# Mutating a Minibinder Against Phosphinothricin Acetyltransferase

The target is bacterial phosphinothricin acetyltransferase: MKYNIRMANEKDAKAVHDIYGAYVPLDYVTFTVENPDVESYRQKIIHTLEKYPFLIAEDSDGKILGYACGSPLRPHDAYQWNVEWTIVLSPEAPKRAGIATALYNEFARILTDQGYRYIYGVLVDTNEASIALHKALGFKEVGHFENAGFKLGAWRGIVWYVKQIGNMAEEPHTPLPLS

The starting binder is: KTEFERRIDQFFKDLKASKDDDVEKKKKIAKFAGERYEIVKASGSKRNAKAHAKFHDKAAKIMAELF

Structure prediction before any mutation:
């Protein structure tokens, strides 16, 4: 399977909306109850790209197979070297094509160049596919919040994963702008 | 069992018996989940919500095998 990793733009909003929307009905993936509209995703792409990568995996025909994007872990400046990431593969993405690994590698490369130190992933604790992916990428579990959310008849927990991408012995500079 | 619960059971039986490839199975799970989700939202039925939650536990396991 041939695919390319590139930075998203506003025109990707429909595809991102549709990919995420396929998982909204699946409680093991997200606590989101209603999929926001395409305009909300367009604004999310615009605002994310002011500071963080928003990456698209697409095949040679331009079909979007998945995406990954960053956001702040917390709002205070002291936390600014931590990035929470979201990674979502299309249901149409072929099994074991290395798409998630390729998205992660480019995501981590960009963040490392910007000067970020940690990537965090937060998963519903029954999302076995994403848990397995994070372990395979070398993330380590650092927390489990039992019964963190309630959606359509069930309480579910979340698990926190982290991967270090920067040297903690080095004093940080303010993260560089996305280039 | 309710009709909602019987339809879930039938869905998994049909999925197991099918010759669909992994991509098609993922698409079917997502589509079926969406249809059930809208029924639960519209009805507000606590029993259907619990059945939907049990559907998702099984779906999570199957989806993990398909990725």

All structures and outcomes here are computed predictions, untested by experiment.

## 1. His56→Pro

His56→Pro is predicted to make the binder far less sticky than the baseline, the best design so far. In the binder's third helix, His56 hydrogen-bonds to the backbone of target Pro25 and Asp27 and rests against Leu26. Proline cannot donate hydrogen bonds and tends to kink helices, which may explain why no reliable binding pose emerges.

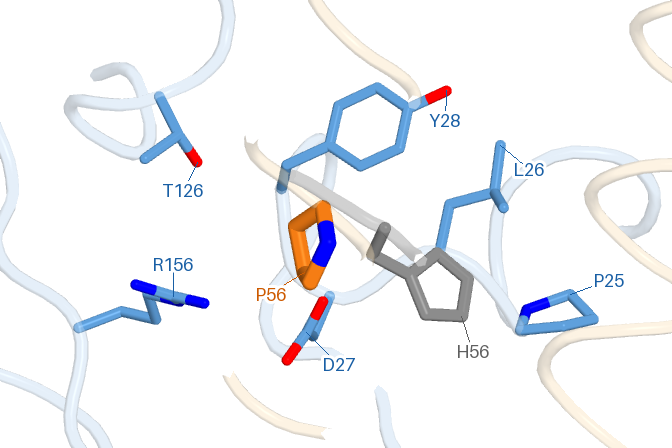
His56→Pro near Pro25, Leu26 and Asp27, with the old side chain gray, the new one orange and target residues blue. Dashes in these pictures mark polar contacts in a single prediction; a bond that most other predictions lack is treated as absent in the text.

## 2. Ala64→Phe

Judged against the baseline, the Ala64→Phe mutant's predicted hold is far looser. Ala64, late in the third helix, sits against target Glu128 and Ala129. The mutant has no dependable pose, perhaps because a rigid ring cannot fit there.

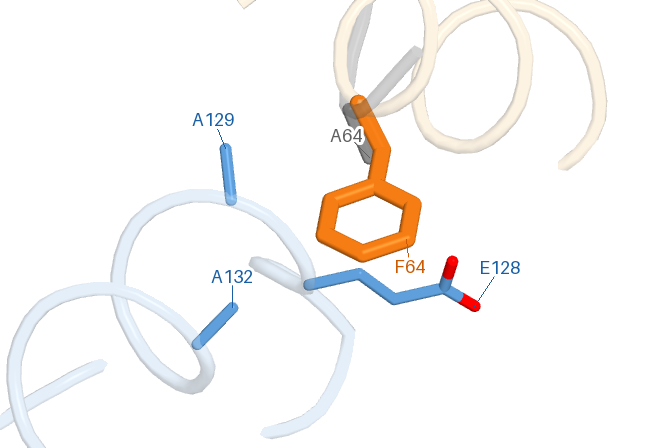
Ala64→Phe near target Glu128 and Ala129.

## 3. Ala33→Trp and Met63→Tyr

The binder bearing Ala33→Trp and Met63→Tyr is expected to engage the target far less tightly. Ala33, in the second helix, meets target Leu26, while Met63, in the third, meets target Tyr28. Either larger side chain could crowd that loop, but the pose is too uncertain to tell.

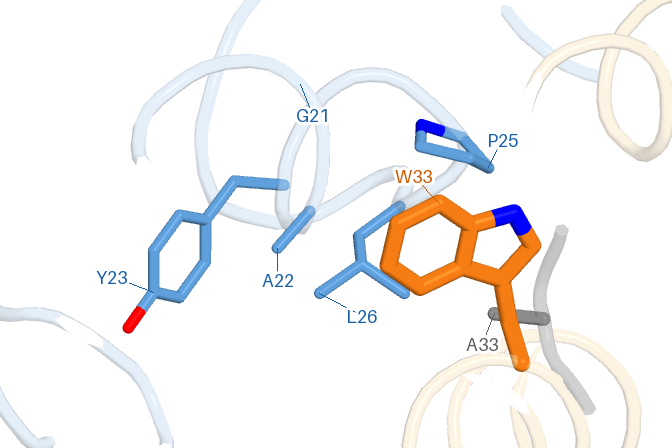
Ala33→Trp near target Ala22, Pro25 and Leu26.

## 4. Tyr37→Leu and Ala49→Met

Once Tyr37→Leu and Ala49→Met are introduced, the modelled interaction weakens. Tyr37, in the second helix, touches target Val24, Pro25, Val33, Lys151 and Leu152 and hydrogen-bonds to the Val33 backbone. Ala49 only grazes target Leu152 and Gly153. Losing tyrosine's reach and hydroxyl is a plausible cause, though the mutations come together and yield no trustworthy pose.

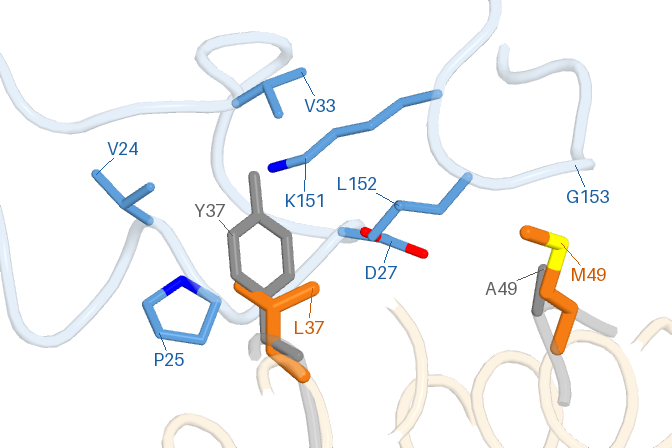
Tyr37→Leu and Ala49→Met near target Pro25, Val33 and Leu152.

## 5. Lys26→Arg and His56→Asn

Lys26→Arg with His56→Asn makes the binder far stickier in the prediction, and this mutant becomes the baseline. In the second helix, Arg26 keeps lysine's hydrogen bond to the backbone of target Ala93 and adds another to that of Pro91, a job suited to arginine's forked tip.

The smaller Asn56 gives up the bond to target Pro25 but keeps the one to Asp27. Binder Val40 and Lys41 also reach target Leu152, hinting at a closer fit. Neither mutation can be credited alone.

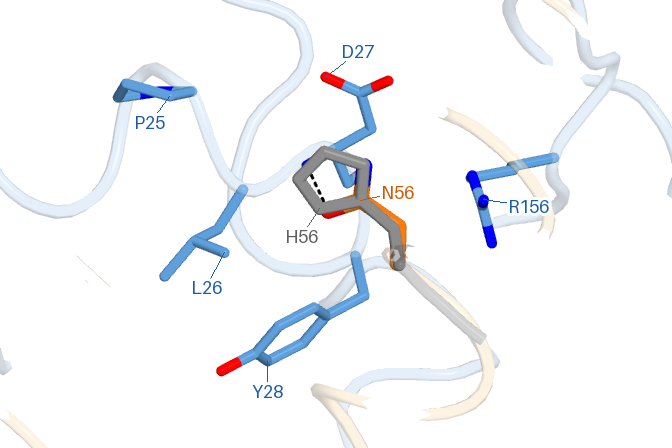
His56→Asn near target Pro25, Leu26 and Asp27.

## 6. Ala30→Arg and Ala59→Ser

Compared with the new baseline, the Ala30→Arg, Ala59→Ser mutant has a far looser computed hold. Binder Ala30 just brushes target Ala22, and Ala59 skims target Leu26 and Tyr28. Polar groups may be unwelcome on these largely hydrophobic surfaces, but no convincing pose is available to show it.

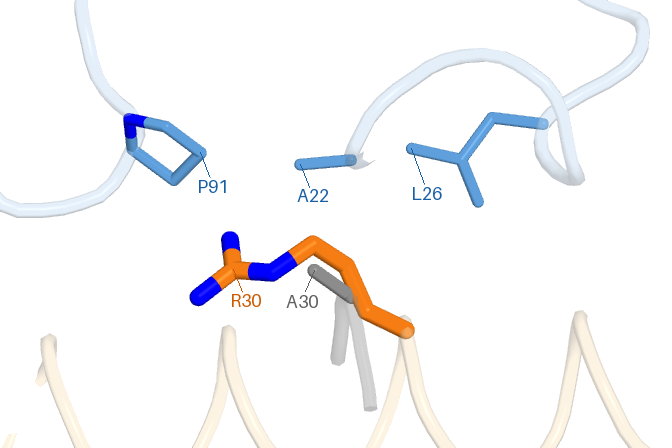
Ala30→Arg near target Ala22, Leu26 and Pro91.

## 7. Ala30→Tyr and Ala64→Lys

The binder carrying Ala30→Tyr and Ala64→Lys is predicted to engage less tightly. Tyr30 reaches target Tyr23, Leu26 and Pro91, hydrogen-bonding to Tyr23, while binder Arg26 loses its packing against Pro91. Lys64 keeps alanine's neighbors without forming a salt bridge to target Glu128. The added contacts do not explain the decline, though bulk at 64 is suspect after the phenylalanine result.

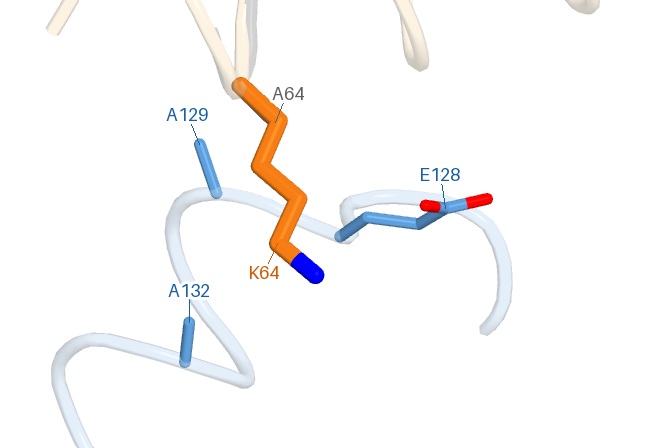
Ala64→Lys near target Glu128 and Ala129.

## 8. Ala30→Leu

With Ala30→Leu in place, the predicted interaction strengthens, giving a new baseline. From the second helix, Leu30 settles among target Ala22, Tyr23, Leu26 and Pro91. A medium-sized hydrophobic side chain seems to fill space that alanine leaves empty. The gain comes even though binder Ala33 and Val40 lose touch with target Leu26 and Leu152, respectively.

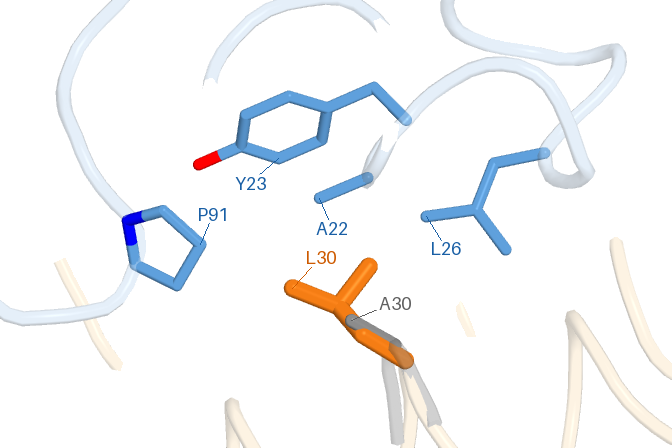
Ala30→Leu among target Ala22, Tyr23, Leu26 and Pro91.

## 9. Lys61→Pro

Lys61→Pro leaves predicted stickiness about the same, and the baseline stays. The salt bridge from Lys61 to target Glu128 disappears, and proline finds no lasting partner. The bridge may contribute little, or shifts elsewhere, such as binder His52 meeting target Leu152, may compensate. Tolerance of proline within the third helix is surprising and unexplained by the contacts.

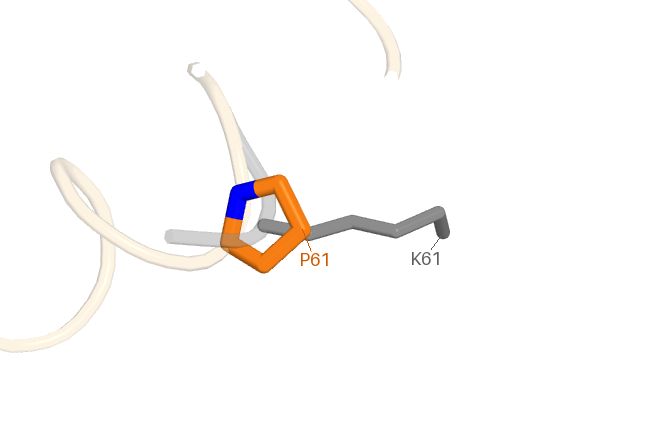
Lys61→Pro, with the old binder laid onto the new pose and no target residue close enough to draw.

## 10. Lys61→Arg

Relative to the baseline, the Lys61→Arg mutant's modelled hold is neither clearly firmer nor looser, so lysine stays. Arginine keeps the positive charge but only grazes target Glu128. Again, the salt bridge appears dispensable.

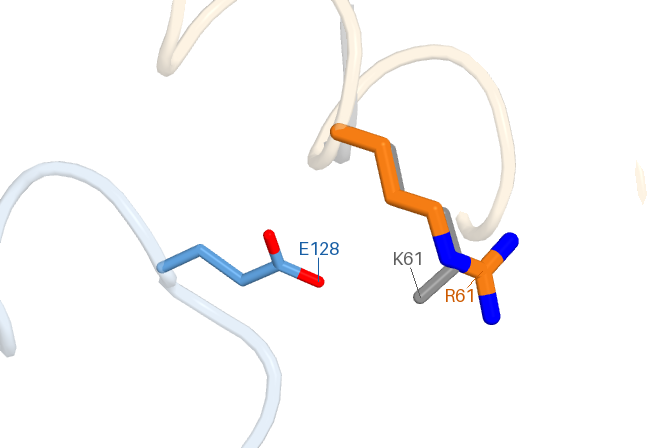
Lys61→Arg near target Glu128.

## 11. Lys41→Tyr and Ala60→Ile

The binder with Lys41→Tyr and Ala60→Ile is expected to bind far less tightly. In the second helix, Tyr41 trades lysine's salt bridge to target Glu34 and contact with Leu152 for a contact with Val33.

Ile60 keeps target Tyr28 and adds Thr126 and Glu128, but binder Ala53, Met63 and Ala64 lose their links to target Arg156, Tyr28 and Glu128, respectively. The branched side chain may prop the third helix away, although the lost charge could matter as much.

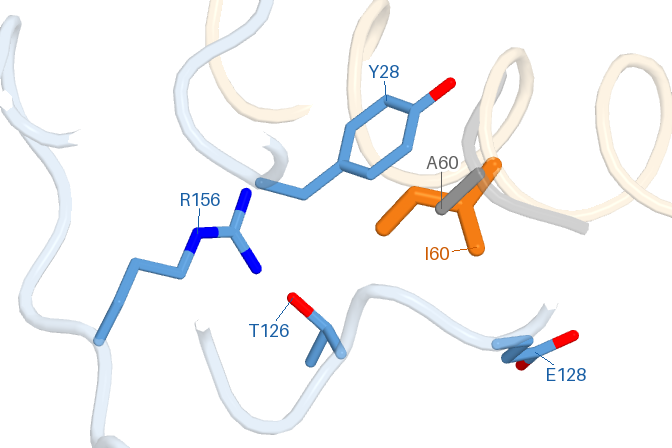
Ala60→Ile near target Tyr28, Thr126 and Glu128.

## 12. Ala53→Arg and Ala59→Pro

Once Ala53→Arg and Ala59→Pro enter the third helix, the computed interaction weakens sharply. Ala53's backbone hydrogen-bonds to target Arg156. Arg53 loses that bond and, while touching target Asp27, Leu152 and Ala154, brings its positive charge close to Arg156. Pro59 loses alanine's faint contact with target Tyr28. Charge repulsion, helix distortion or both could be responsible.

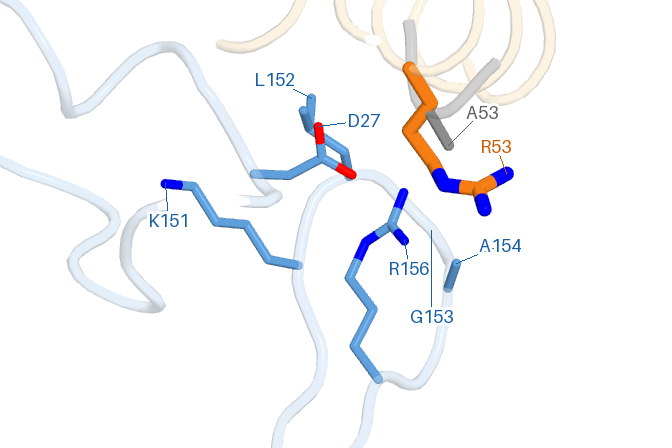
Ala53→Arg near target Asp27, Leu152 and Arg156.

## 13. His52→Phe and Phe67→Met

His52→Phe with Phe67→Met renders the binder stickier by prediction, and both join the baseline. In the third helix, Phe52 replaces a hydrogen bond to the backbone of target Pro25 with packing against that residue, and aromatic rings often pair well with proline. At the binder's tail, flexible Met67 keeps target Leu89 and also reaches Ala129. Binder Ala53 gains contact with target Gly153. Either mutation, or both, could supply the benefit.

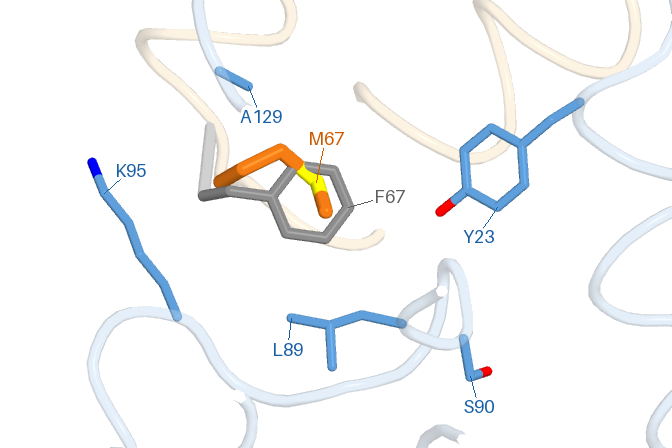
Phe67→Met near target Leu89 and Ala129.

## 14. Val23→Ile

Set against this baseline, the Val23→Ile mutant's predicted grip is about the same, so valine stays. Both side chains lean on target Glu92 from the second helix, and the extra carbon finds no new partner. Binder Met67 slips off target Ala129 with little apparent cost.

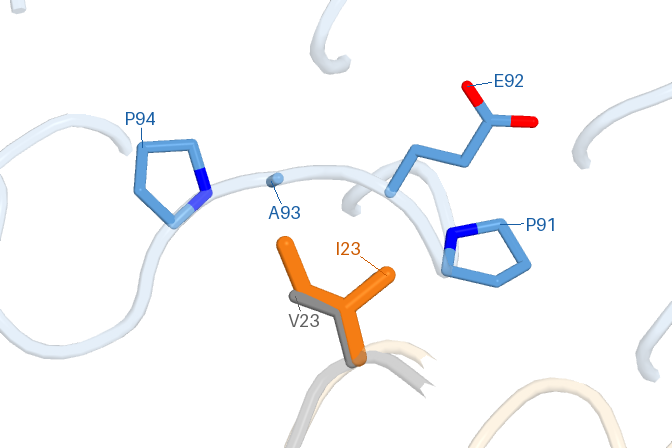
Val23→Ile near target Pro91 and Glu92.

## 15. Tyr37→Leu

The binder bearing Tyr37→Leu alone is modelled to engage less tightly than the baseline. Leucine still touches target Pro25 and Leu152, but loses Lys151 and the hydrogen bond to the Val33 backbone. Nearby, binder Phe52 shifts from target Pro25 to Leu152. This isolates a mutation from mutant 4 and suggests that hydrophobicity alone cannot replace tyrosine's length and hydroxyl.

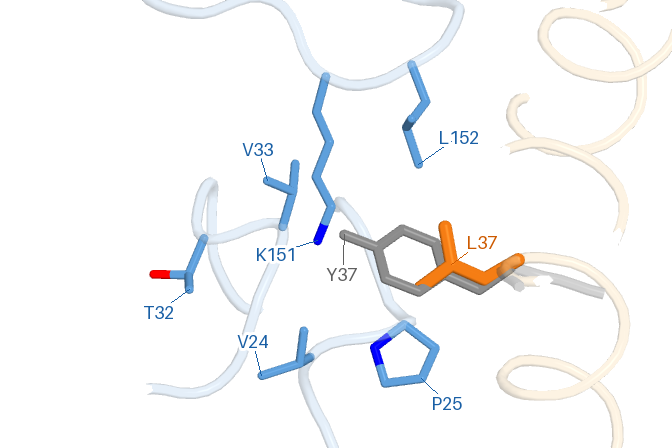
Tyr37→Leu near target Pro25, Val33, Lys151 and Leu152.

## 16. Asn56→Phe

When Asn56→Phe is introduced, the predicted interaction weakens greatly. The ring lies against target Leu26 and Tyr28 but loses contact with Asp27, including the backbone hydrogen bond. Histidine and asparagine both make that bond, whereas proline and phenylalanine side chains cannot, so this site probably needs a polar group.

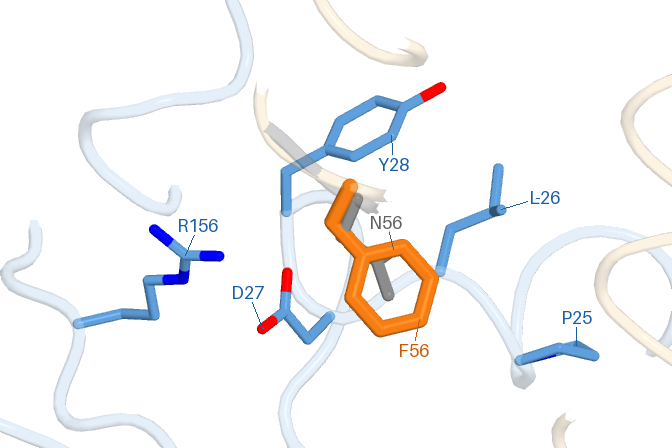
Asn56→Phe near target Leu26, Asp27 and Tyr28.

## 17. Asp57→Gln and Lys61→Tyr

Together, Asp57→Gln and Lys61→Tyr make the binder far less sticky in the model. The third helix loses its salt bridges to target Arg156 and Glu128, and neither replacement holds a stable contact. Binder Ala53's hydrogen bond to Arg156 goes too. Since position 61 tolerates proline and arginine, losing Asp57's negative charge is the likelier cause, though it is not tested alone.

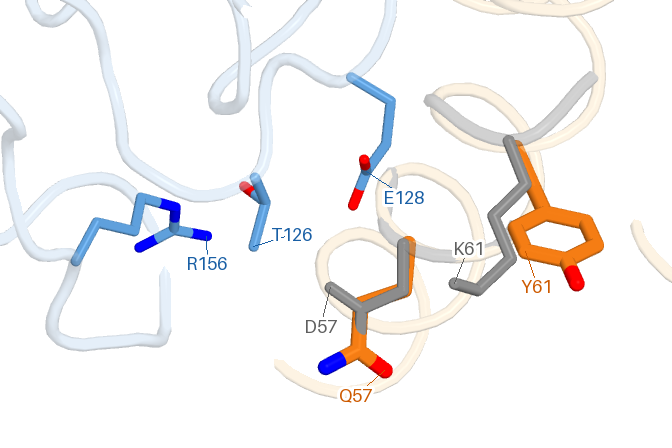
Asp57→Gln and Lys61→Tyr near target Glu128 and Arg156.

## 18. Asn56→Ser and Ala64→Leu

Judged against the baseline, the Asn56→Ser, Ala64→Leu mutant's expected hold is far looser. Ser56 hydrogen-bonds to the backbone of target Asp27 and Tyr28 but no longer touches Leu26. Leu64 meets target Glu128 and Ala129, as alanine does. Serine may be too short or leucine too bulky, and the contacts cannot separate the two.

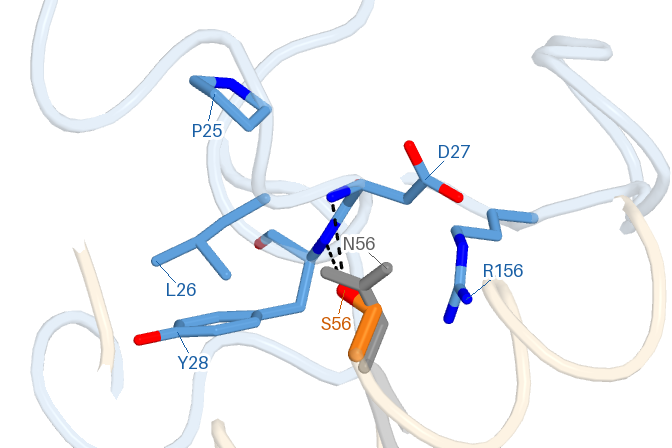
Asn56→Ser near target Leu26, Asp27 and Tyr28.

## What the target wants

The best design is mutant 13, carrying Lys26→Arg, Ala30→Leu, His52→Phe, His56→Asn and Phe67→Met. It has a confidently modelled interface and is predicted to bind far better than the start.

Its sequence is: KTEFERRIDQFFKDLKASKDDDVEKRKKILKFAGERYEIVKASGSKRNAKAFAKFNDKAAKIMAELM

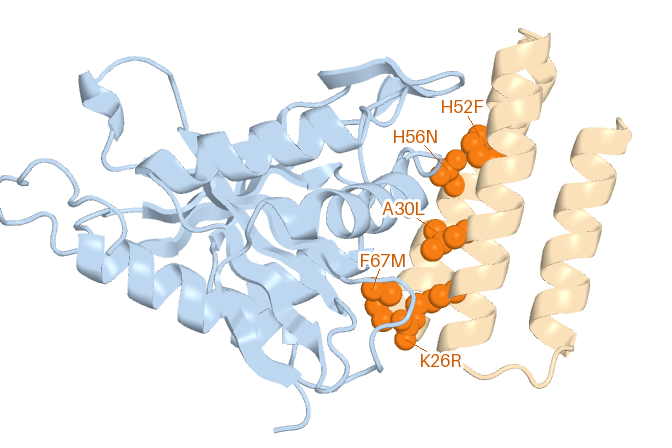
The final complex, with the target pale blue, the binder pale orange and side chains that differ from the start as orange spheres.

The predictions favor a binder whose second and third helices meet the target stretch from Ala22 to Tyr28. The clearest preferences are a medium hydrophobic side chain such as leucine at binder position 30, tyrosine at 37 to span target Pro25, Val33 and Leu152, and a hydrogen-bonding residue at 56. Asparagine there reaches the backbone of target Asp27 while still covering Leu26.

With less certainty, because these positions change only in pairs, they favor binder Arg26 against the backbone of target Pro91 and Ala93, Phe52 against Pro25, and Met67 against Leu89. The same caveat applies to keeping binder Lys41 and Asp57 opposite target Glu34 and Arg156. Binder positions 23 and 61 allow some variation.

The predictions disfavor proline or phenylalanine at binder position 56, leucine at 37, and bulk at 64, where every larger residue appears in a poorer mutant. More tentatively, they favor keeping alanine at 33, 53, 59 and 60, and keeping positive charge away from target Arg156.